The target was the anti-sigma factor antagonist from Kitasatospora.

Target sequence: MIDDEAFTVTVYDSDAGPVLACAGDLDLDTAPQLAAALEHALAARPAVLHIDLNDVDFISSSGLNVLLHARMDSEGAGCALWLTRPSQAATHLLEITGAGKVFTVTAELPAVR

Starting nanobody, numbered sequentially along its chain: QVQLVESGGGLVRTGGSLRLSCAASGSGSAILLAKWYRQAPGLQREWIATIYLLDGTEYASSVEGRFTGSRENEETVYLYLNNLEPEDTAVYYCEVLLQGEPESYWGQGTQVTVSS

Predicted structure:
Amino acid sequence: MIDDEAFTVTVYDSDAGPVLACAGDLDLDTAPQLAAALEHALAARPAVLHIDLNDVDFISSSGLNVLLHARMDSEGAGCALWLTRPSQAATHLLEITGAGKVFTVTAELPAVR
Amino acid sequence: QVQLVESGGGLVRTGGSLRLSCAASGSGSAILLAKWYRQAPGLQREWIATIYLLDGTEYASSVEGRFTGSRENEETVYLYLNNLEPEDTAVYYCEVLLQGEPESYWGQGTQVTVSS
Repeated sequence: MIDDEAFTVTVYDSDAGPVLACAGDLDLDTAPQLAAALEHALAARPAVLHIDLNDVDFISSSGLNVLLHARMDSEGAGCALWLTRPSQAATHLLEITGAGKVFTVTAELPAVR
Repeated sequence: QVQLVESGGGLVRTGGSLRLSCAASGSGSAILLAKWYRQAPGLQREWIATIYLLDGTEYASSVEGRFTGSRENEETVYLYLNNLEPEDTAVYYCEVLLQGEPESYWGQGTQVTVSS
């Protein structure tokens, strides 16, 4: 428990499936928190899962690795994984790593039920 | 057109070693993430290792300390299998996410057989 920061993952339901709303920096210290939340959410085998990145201003390579791992896991679970509202910095990271095509990205958050 | 080729399986004795290879070809696509699995007859497919583009590996507890994943280059990853036991006998598969491709690719599988 090295990091007591306010990085959070909040799970809620929407009209288009569950949403993992992330806030704070996604880095080496916080990526395991998101990874655990994703593993739990995907175990329920939802048809669609959204990762909301609106309040995430920074994503490191460790954070991207978690997202990539989840992308492969979602395929095995029959789940469509969406990245919602990524910042310009997050979008740029996806571009420079060549990972942009493996994610479905949207600017809109589905309605809370 | 992307082709994913696994190789390196074979017959070895208990305590032996093998190196499995998973290679992608076609237009220079880089492997963003590779996962290794194995499936023994009559059992469910088991995840055993993950190799990340941006550094890092993870292992299932059943193989940690004996198996080592590594990246040869952008298009090839390896899985080194050491101190093999008969319980490691299985078809080994890799699954990869490639740069610029929306879906993952699976290899055909490579057989590893460990004799007593």

All structures and binding effects described here were predicted by computation, and none was measured.

The first variant combined L32K and K35R in the binder's CDR1. Leu32 had packed against target Leu68, Ala99 and Val102, while Lys35 had lain against target His69 and Met72 and formed a salt bridge with Asp73. In this variant, the binder's predicted hold on the target was far weaker, and the starting design remained the incumbent, the best so far. No reliable pose emerged. Arginine preserved the charge at 35, so a charged lysine in a nonpolar patch seemed the likelier culprit, although neither mutation was tested alone.

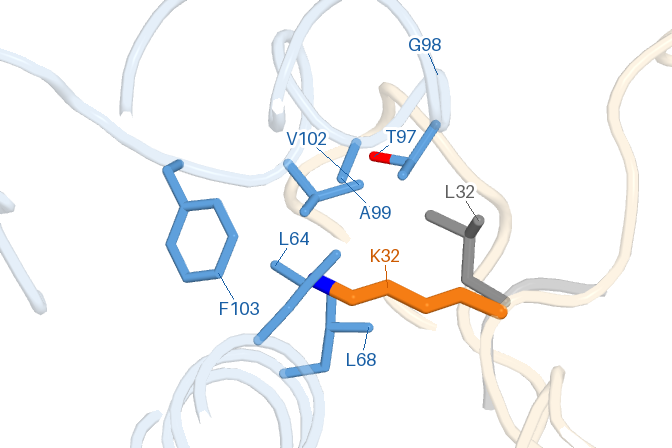
L32K laid onto the earlier pose near target Leu68, Ala99 and Val102, with the old side chain gray, the new one orange and target residues blue. Dashes in these pictures mark polar contacts in a single prediction; the description keeps to bonds found in a majority of the models.

A30R lengthened a CDR1 residue that had made no steady contact with the target. This was probably a neutral change for predicted binding, and it was not kept. Arg30 only grazed target Thr97, while binder Gln99 lost its hydrogen bond to that residue's backbone.

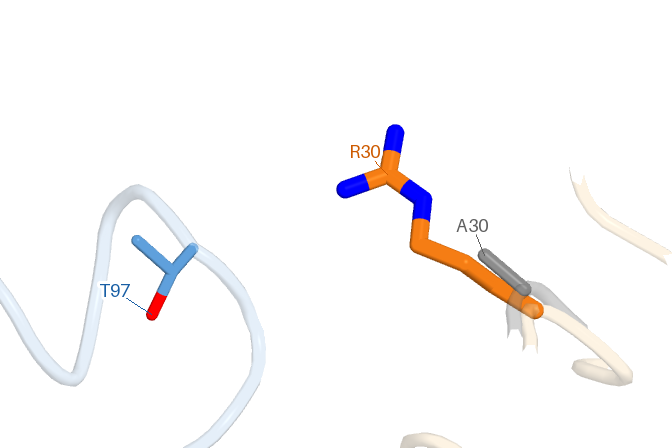
A30R beside target Thr97.

P102E, in CDR3, replaced a proline whose backbone was hydrogen-bonded to target Arg71. With this mutation, the complex was predicted to form about as readily, and the incumbent stood. Glu102 made the same bond and gained no salt bridge. A main-chain contact can survive a change of side chain, which probably explained the tolerance.

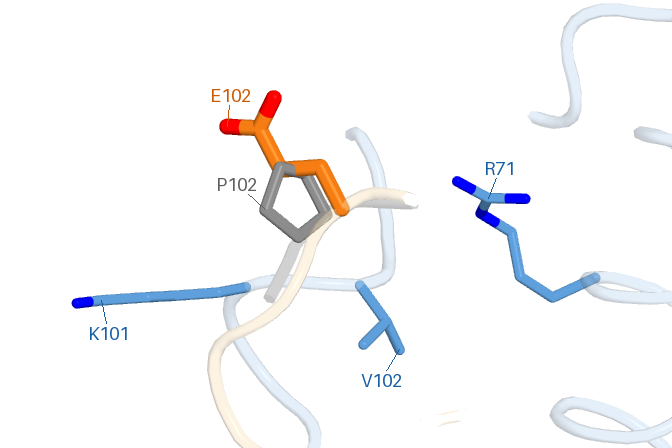
P102E with target Arg71, Lys101 and Val102.

L32H and L97R together replaced two binder leucines. Leu32 had rested on target Leu68, Ala99 and Val102, and Leu97, in CDR3, on Leu68, Arg71 and Met72. The variant's modelled hold on the target was far weaker, and it was discarded. It had no dependable pose. Both mutations put polar groups against a largely nonpolar surface, and Arg97 might also have been repelled by target Arg71, but their effects could not be separated.

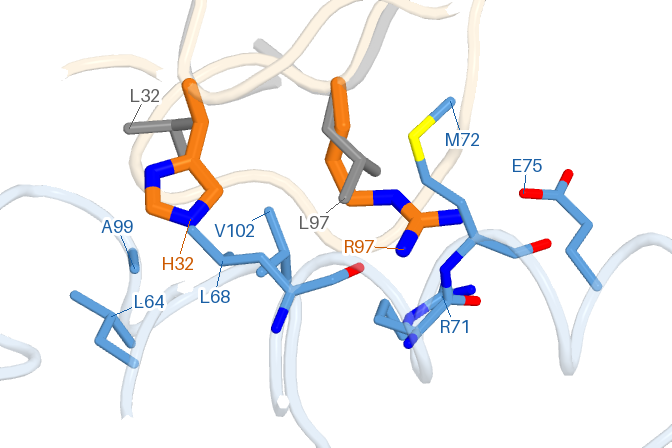
L32H and L97R laid onto the earlier pose near target Leu68, Arg71, Met72 and Val102.

A30R returned alongside E103P. Binder Ala30 had lacked a steady partner, and Glu103, in CDR3, had sat close to the like charge of target Glu75. The pair probably made a better binder, by prediction, and became the incumbent. Pro103 packed against Glu75, and Arg30 hydrogen-bonded to the backbone of target Thr97. Binder Gln99 gave up its own bond there, and Leu97 lost contact with target Met72. Since A30R alone had been neutral, the gain pointed to E103P, perhaps with help from the arginine. Proline plausibly relieved the repulsion and stiffened the loop.

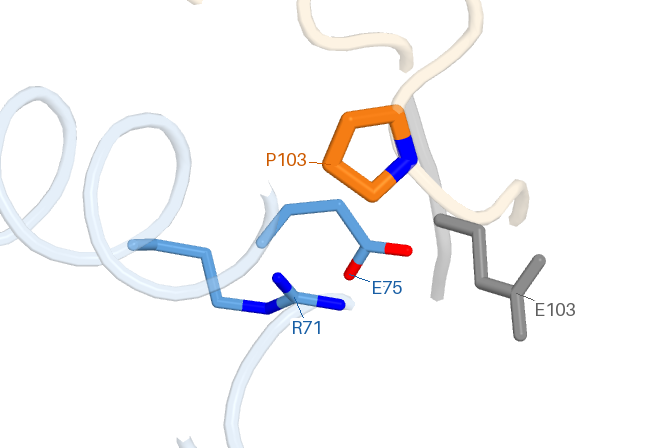
E103P with target Arg71 and Glu75.

Y52F removed the hydroxyl from a CDR2 tyrosine that, in the incumbent, packed against target Asn65 and His69 and hydrogen-bonded to the latter. The complex was expected to form about as readily, so Tyr52 stayed. Phenylalanine lost the hydrogen bond but kept the packing, suggesting that the ring mattered more than the hydroxyl.

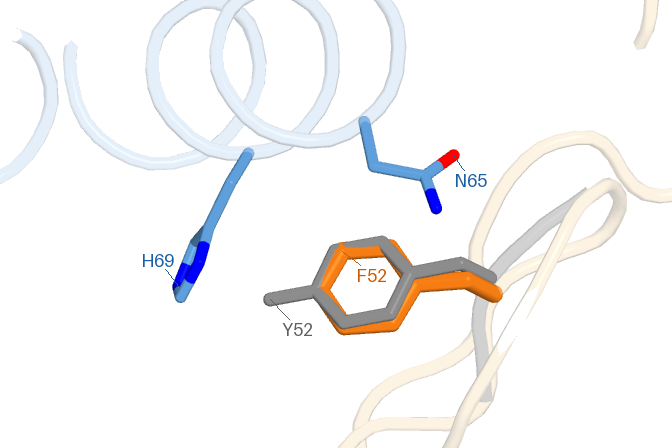
Y52F against target Asn65 and His69.

D55E extended a CDR2 residue that had a backbone hydrogen bond with target Asn65. In the D55E variant, the binder's predicted hold was essentially unchanged, and the mutation was dropped. Glu55 retained both the bond and the negative charge, and its extra reach apparently found nothing useful.

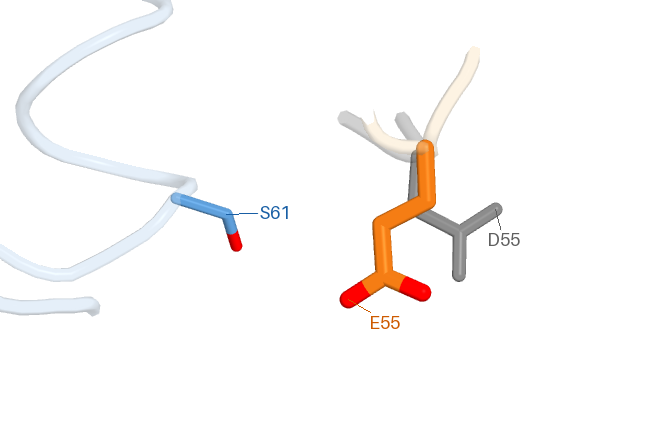
D55E near target Ser61.

L32M put a more flexible side chain in place of the binder leucine that met target Leu68, Ala99 and Val102. The prediction marked this as probably neutral, and leucine was retained. Met32 packed only against Ala99. That it was tolerated despite the reduced contact suggested that nonpolar bulk mattered more here than exact shape.

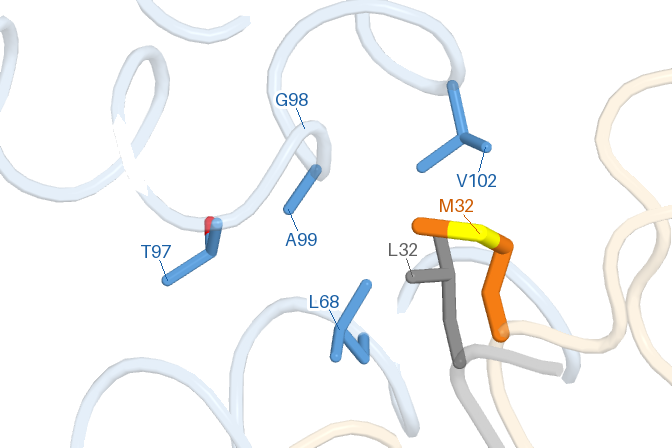
L32M among target Leu68, Ala99 and Val102.

R30S and L32A shortened two CDR1 side chains, the arginine bonded to the backbone of target Thr97 and the leucine lying on Leu68, Ala99 and Val102. With both mutations, the complex was predicted to form less readily, and the incumbent stood. The binder's placement was too uncertain to assign contacts. Serine might not have reached Thr97, and alanine might have left the nonpolar patch unfilled; either could have contributed.

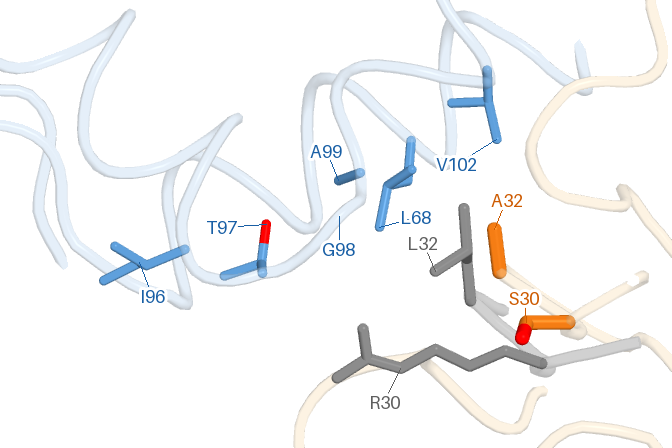
L32A and R30S near target Leu68, Thr97, Ala99 and Val102.

L53F enlarged a CDR2 residue that had only brushed target Asn65, Leu68 and Thr97. The variant's computed hold on the target was about the same, and it was set aside. Phe53 made only faint contact with Thr97, so the added bulk seemed to bring no useful packing.

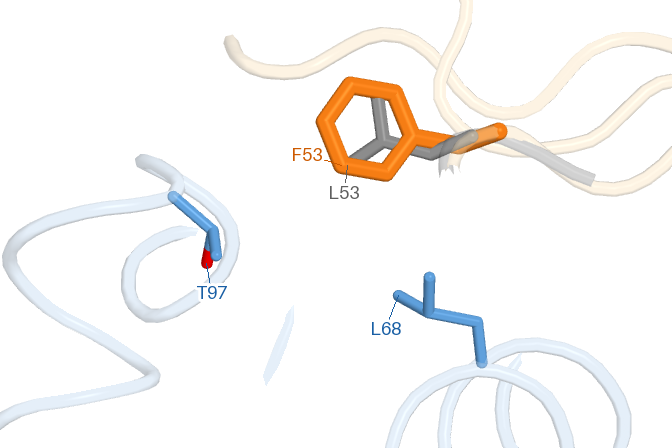
L53F near target Leu68 and Thr97.

G100Q gave a side chain to a CDR3 glycine that had lightly touched target Lys101 and Val102. The result was probably a better binder in the model, and it became the incumbent. Gln100 itself merely skimmed Val102, but contacts changed around it. Binder Leu53 now packed against target Leu68 and Gln99 against Lys101, while Pro103 took over from Leu97 on target Val102. The benefit may have been indirect, since replacing glycine restricts the shapes a loop can adopt.

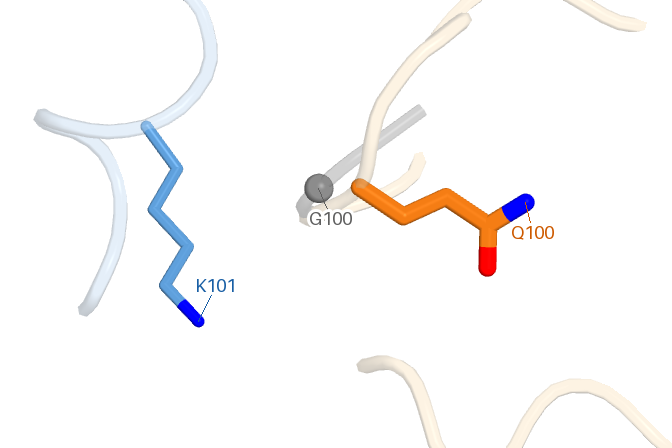
G100Q near target Lys101.

Q99A trimmed the neighboring binder residue, which had packed against target Gly98 and Lys101. With this mutation, the complex was predicted to form more readily, and Ala99 was carried forward. The alanine kept only the contact with Gly98, while binder Tyr52 regained packing against target His69. These contacts did not clearly explain the gain.

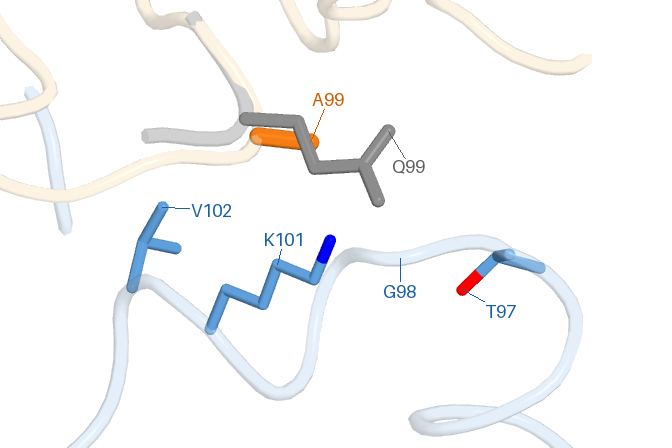
Q99A with target Thr97, Gly98, Lys101 and Val102.

Y52F was then paired with L53I in CDR2. Tyr52 had lain against target Asn65 and His69, and Leu53 against Leu68 and Thr97. In this variant, the binder's predicted hold was stronger, and both mutations entered the incumbent. Phe52 kept the tyrosine's packing, whereas Ile53 rested on Thr97 alone. Binder Leu33 gained contact with target Leu68, Leu54 met Leu64, and Arg30 hydrogen-bonded to the backbone of Ile96. The branched isoleucine may have helped its neighbors settle. Y52F had been neutral alone, but in an earlier background, so the credit remained uncertain.

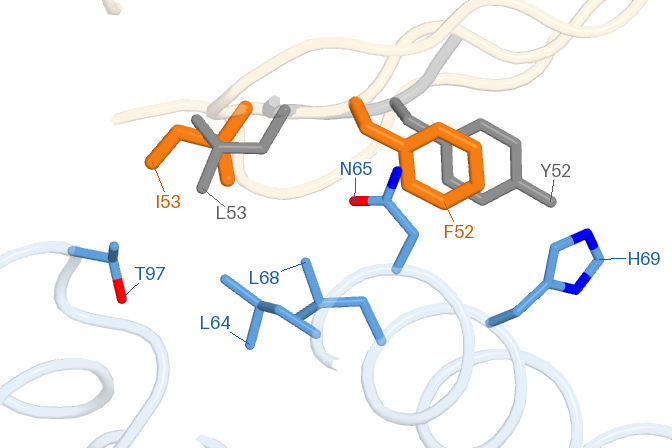
L53I and Y52F with target Leu64, Asn65, Leu68, His69 and Thr97.

The next variant combined L33M in CDR1 with A99Q and E101V in CDR3. Binder Leu33 had packed against target Leu68, His69 and Met72, and Ala99 against Gly98, while Glu101 had only grazed Arg71, Lys101 and Val102. The prediction indicated a probably better binder, and all three were kept. Met33 held the same partners, Gln99 recovered target Lys101, and Val101 just brushed that lysine. Binder Thr50 gained packing and Glu58 a hydrogen bond with target His69. Leu97 regained target Leu68, while Ser104 lost its packing on Glu75.

Flexible methionine may have allowed a closer fit around His69, but no mutation was isolated. Glutamine's return at 99, after its removal had helped, suggested that the preference there depended on context or was outweighed by the other changes.

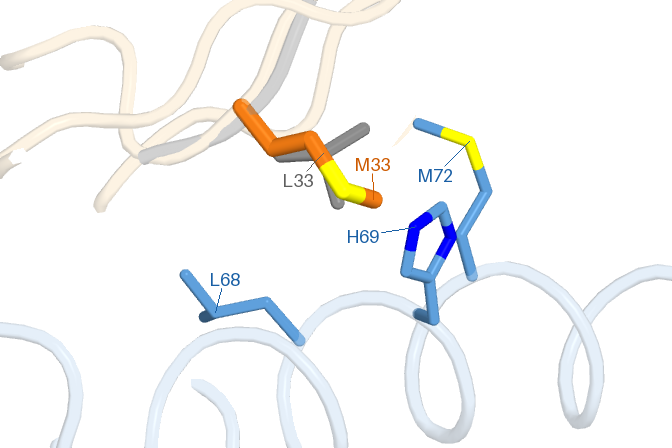
L33M against target Leu68, His69 and Met72.

K35H replaced the CDR1 lysine that hydrogen-bonded to target His69, packed against Met72 and formed the salt bridge with Asp73. With this single mutation, the complex was predicted to form far less readily, and Lys35 stayed. His35 kept only the contact with Met72. Binder Thr50 also lost target His69, and Pro103 traded Val102 for Glu75. Shorter and mostly uncharged at neutral pH, histidine probably could not supply the positive charge that Asp73 favored.

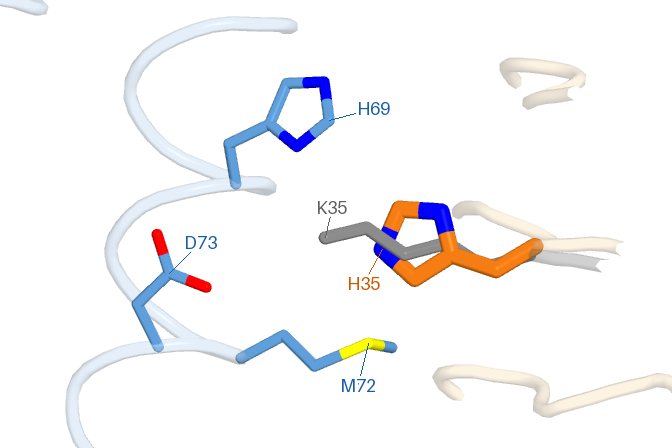
K35H with target His69, Met72 and Asp73.

F52Y, D55G and Q100G were introduced together. Binder Phe52 had packed against target Asn65 and His69, Asp55 had hydrogen-bonded to Ser61 and had a backbone bond with Asn65, and Gln100 had lightly touched Lys101 and Val102. The variant's expected hold on the target was far weaker, and the incumbent stood. Tyr52 kept only Asn65, Gly55 had no steady contact, and Gly100 remained marginal. Binder Thr50 and Glu58 both lost target His69. The lost bonds and the added flexibility of two glycines were plausible causes, consistent with the earlier benefit of G100Q, though the blame could not be divided.

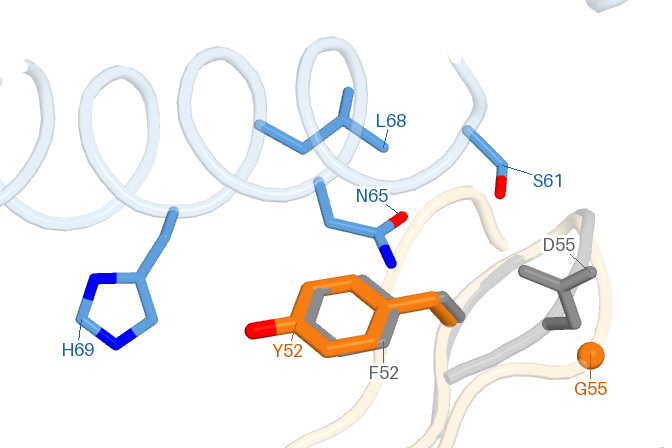
F52Y and D55G near target Ser61, Asn65, Leu68 and His69.

T50N and L97I altered the CDR2 threonine resting on target His69 and the CDR3 leucine packed against Leu68 and Arg71. By prediction this was probably a much worse binder, and neither mutation was kept. Asn50 scarcely reached His69. Ile97 retained Arg71 but exchanged Leu68 for Met72 and Val102. Binder Phe52 also lost target His69, and Asp55 lost its bonds with Ser61 and Asn65. Either change of shape might have unseated CDR2, so even a nonpolar replacement at 97 could not be assumed harmless.

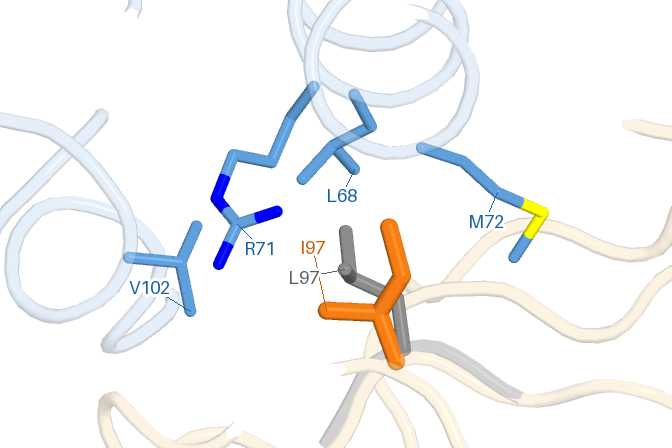
L97I among target Leu68, Arg71, Met72 and Val102.

I53Y and L54H placed aromatic rings at adjacent CDR2 positions. Ile53 had packed against target Thr97, and Leu54 against Ser61, Leu64 and Thr97. With these mutations, the complex was predicted to form far less readily, and the incumbent was retained. The binder shifted on the target. Tyr53 still met Thr97, but His54 only skimmed Ser61. Arg30 lost its bond to the Thr97 backbone, and Asp55 its bonds with Ser61 and Asn65. Because phenylalanine had earlier been tolerated at 53, the loss of nonpolar Leu54 was the likelier cause, though it was not tested alone.

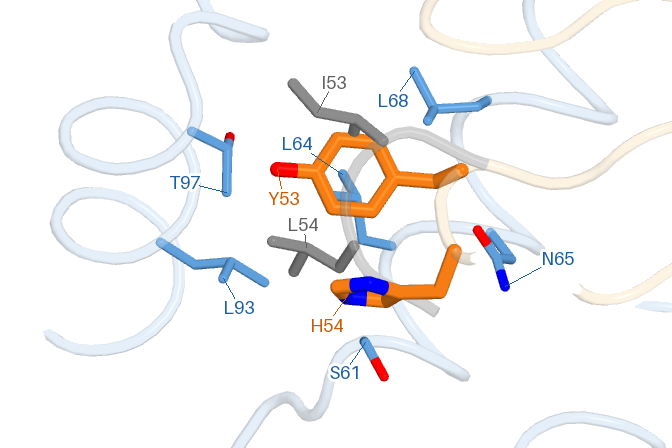
I53Y and L54H near target Ser61, Leu64, Asn65, Leu68 and Thr97.

The best design overall carried A30R, L33M, Y52F, L53I, G100Q, E101V and E103P, with position 99 back at its original glutamine. It was predicted to bind far better than the starting nanobody, through a confidently modelled interface.

Final sequence: QVQLVESGGGLVRTGGSLRLSCAASGSGSRILMAKWYRQAPGLQREWIATIFILDGTEYASSVEGRFTGSRENEETVYLYLNNLEPEDTAVYYCEVLLQQVPPSYWGQGTQVTVSS

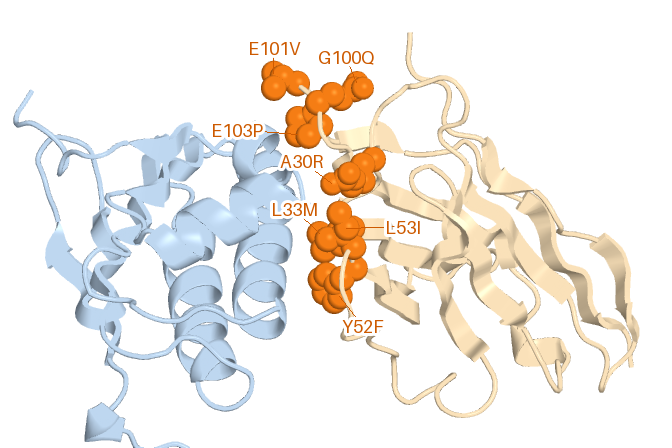
The whole final complex, with the target pale blue, the binder pale orange and side chains that differ from the start shown as orange spheres.

The predictions favored a binder that covered the target's mostly helical surface around Leu68, Met72 and Val102 with nonpolar side chains: leucine or methionine at 32, methionine at 33, leucine at 97 and proline at 103. They also favored a long, positively charged residue at 35, where lysine paired with target Asp73 and had the clearest support from a single mutation. Around target Asn65 and His69, the preferred arrangement was an aromatic ring at 52, flanked by Thr50 and hydrogen-bonding Glu58. Binder Ile53 and Leu54 supplied aliphatic packing toward target Thr97 and Leu64, while Arg30 bonded to the backbone of Ile96 and Thr97 and Asp55 to Ser61 and Asn65. Glutamate was tolerated at 55 and 102.

The features to avoid, by prediction, were histidine at 35, glycine at 100 and probably an acidic side chain at 103 facing target Glu75. With less certainty, because the mutations came in combinations, the predictions also disfavored polar or charged residues at 32, 54 and 97, alanine at 32, glycine at 55, and asparagine at 50 together with isoleucine at 97.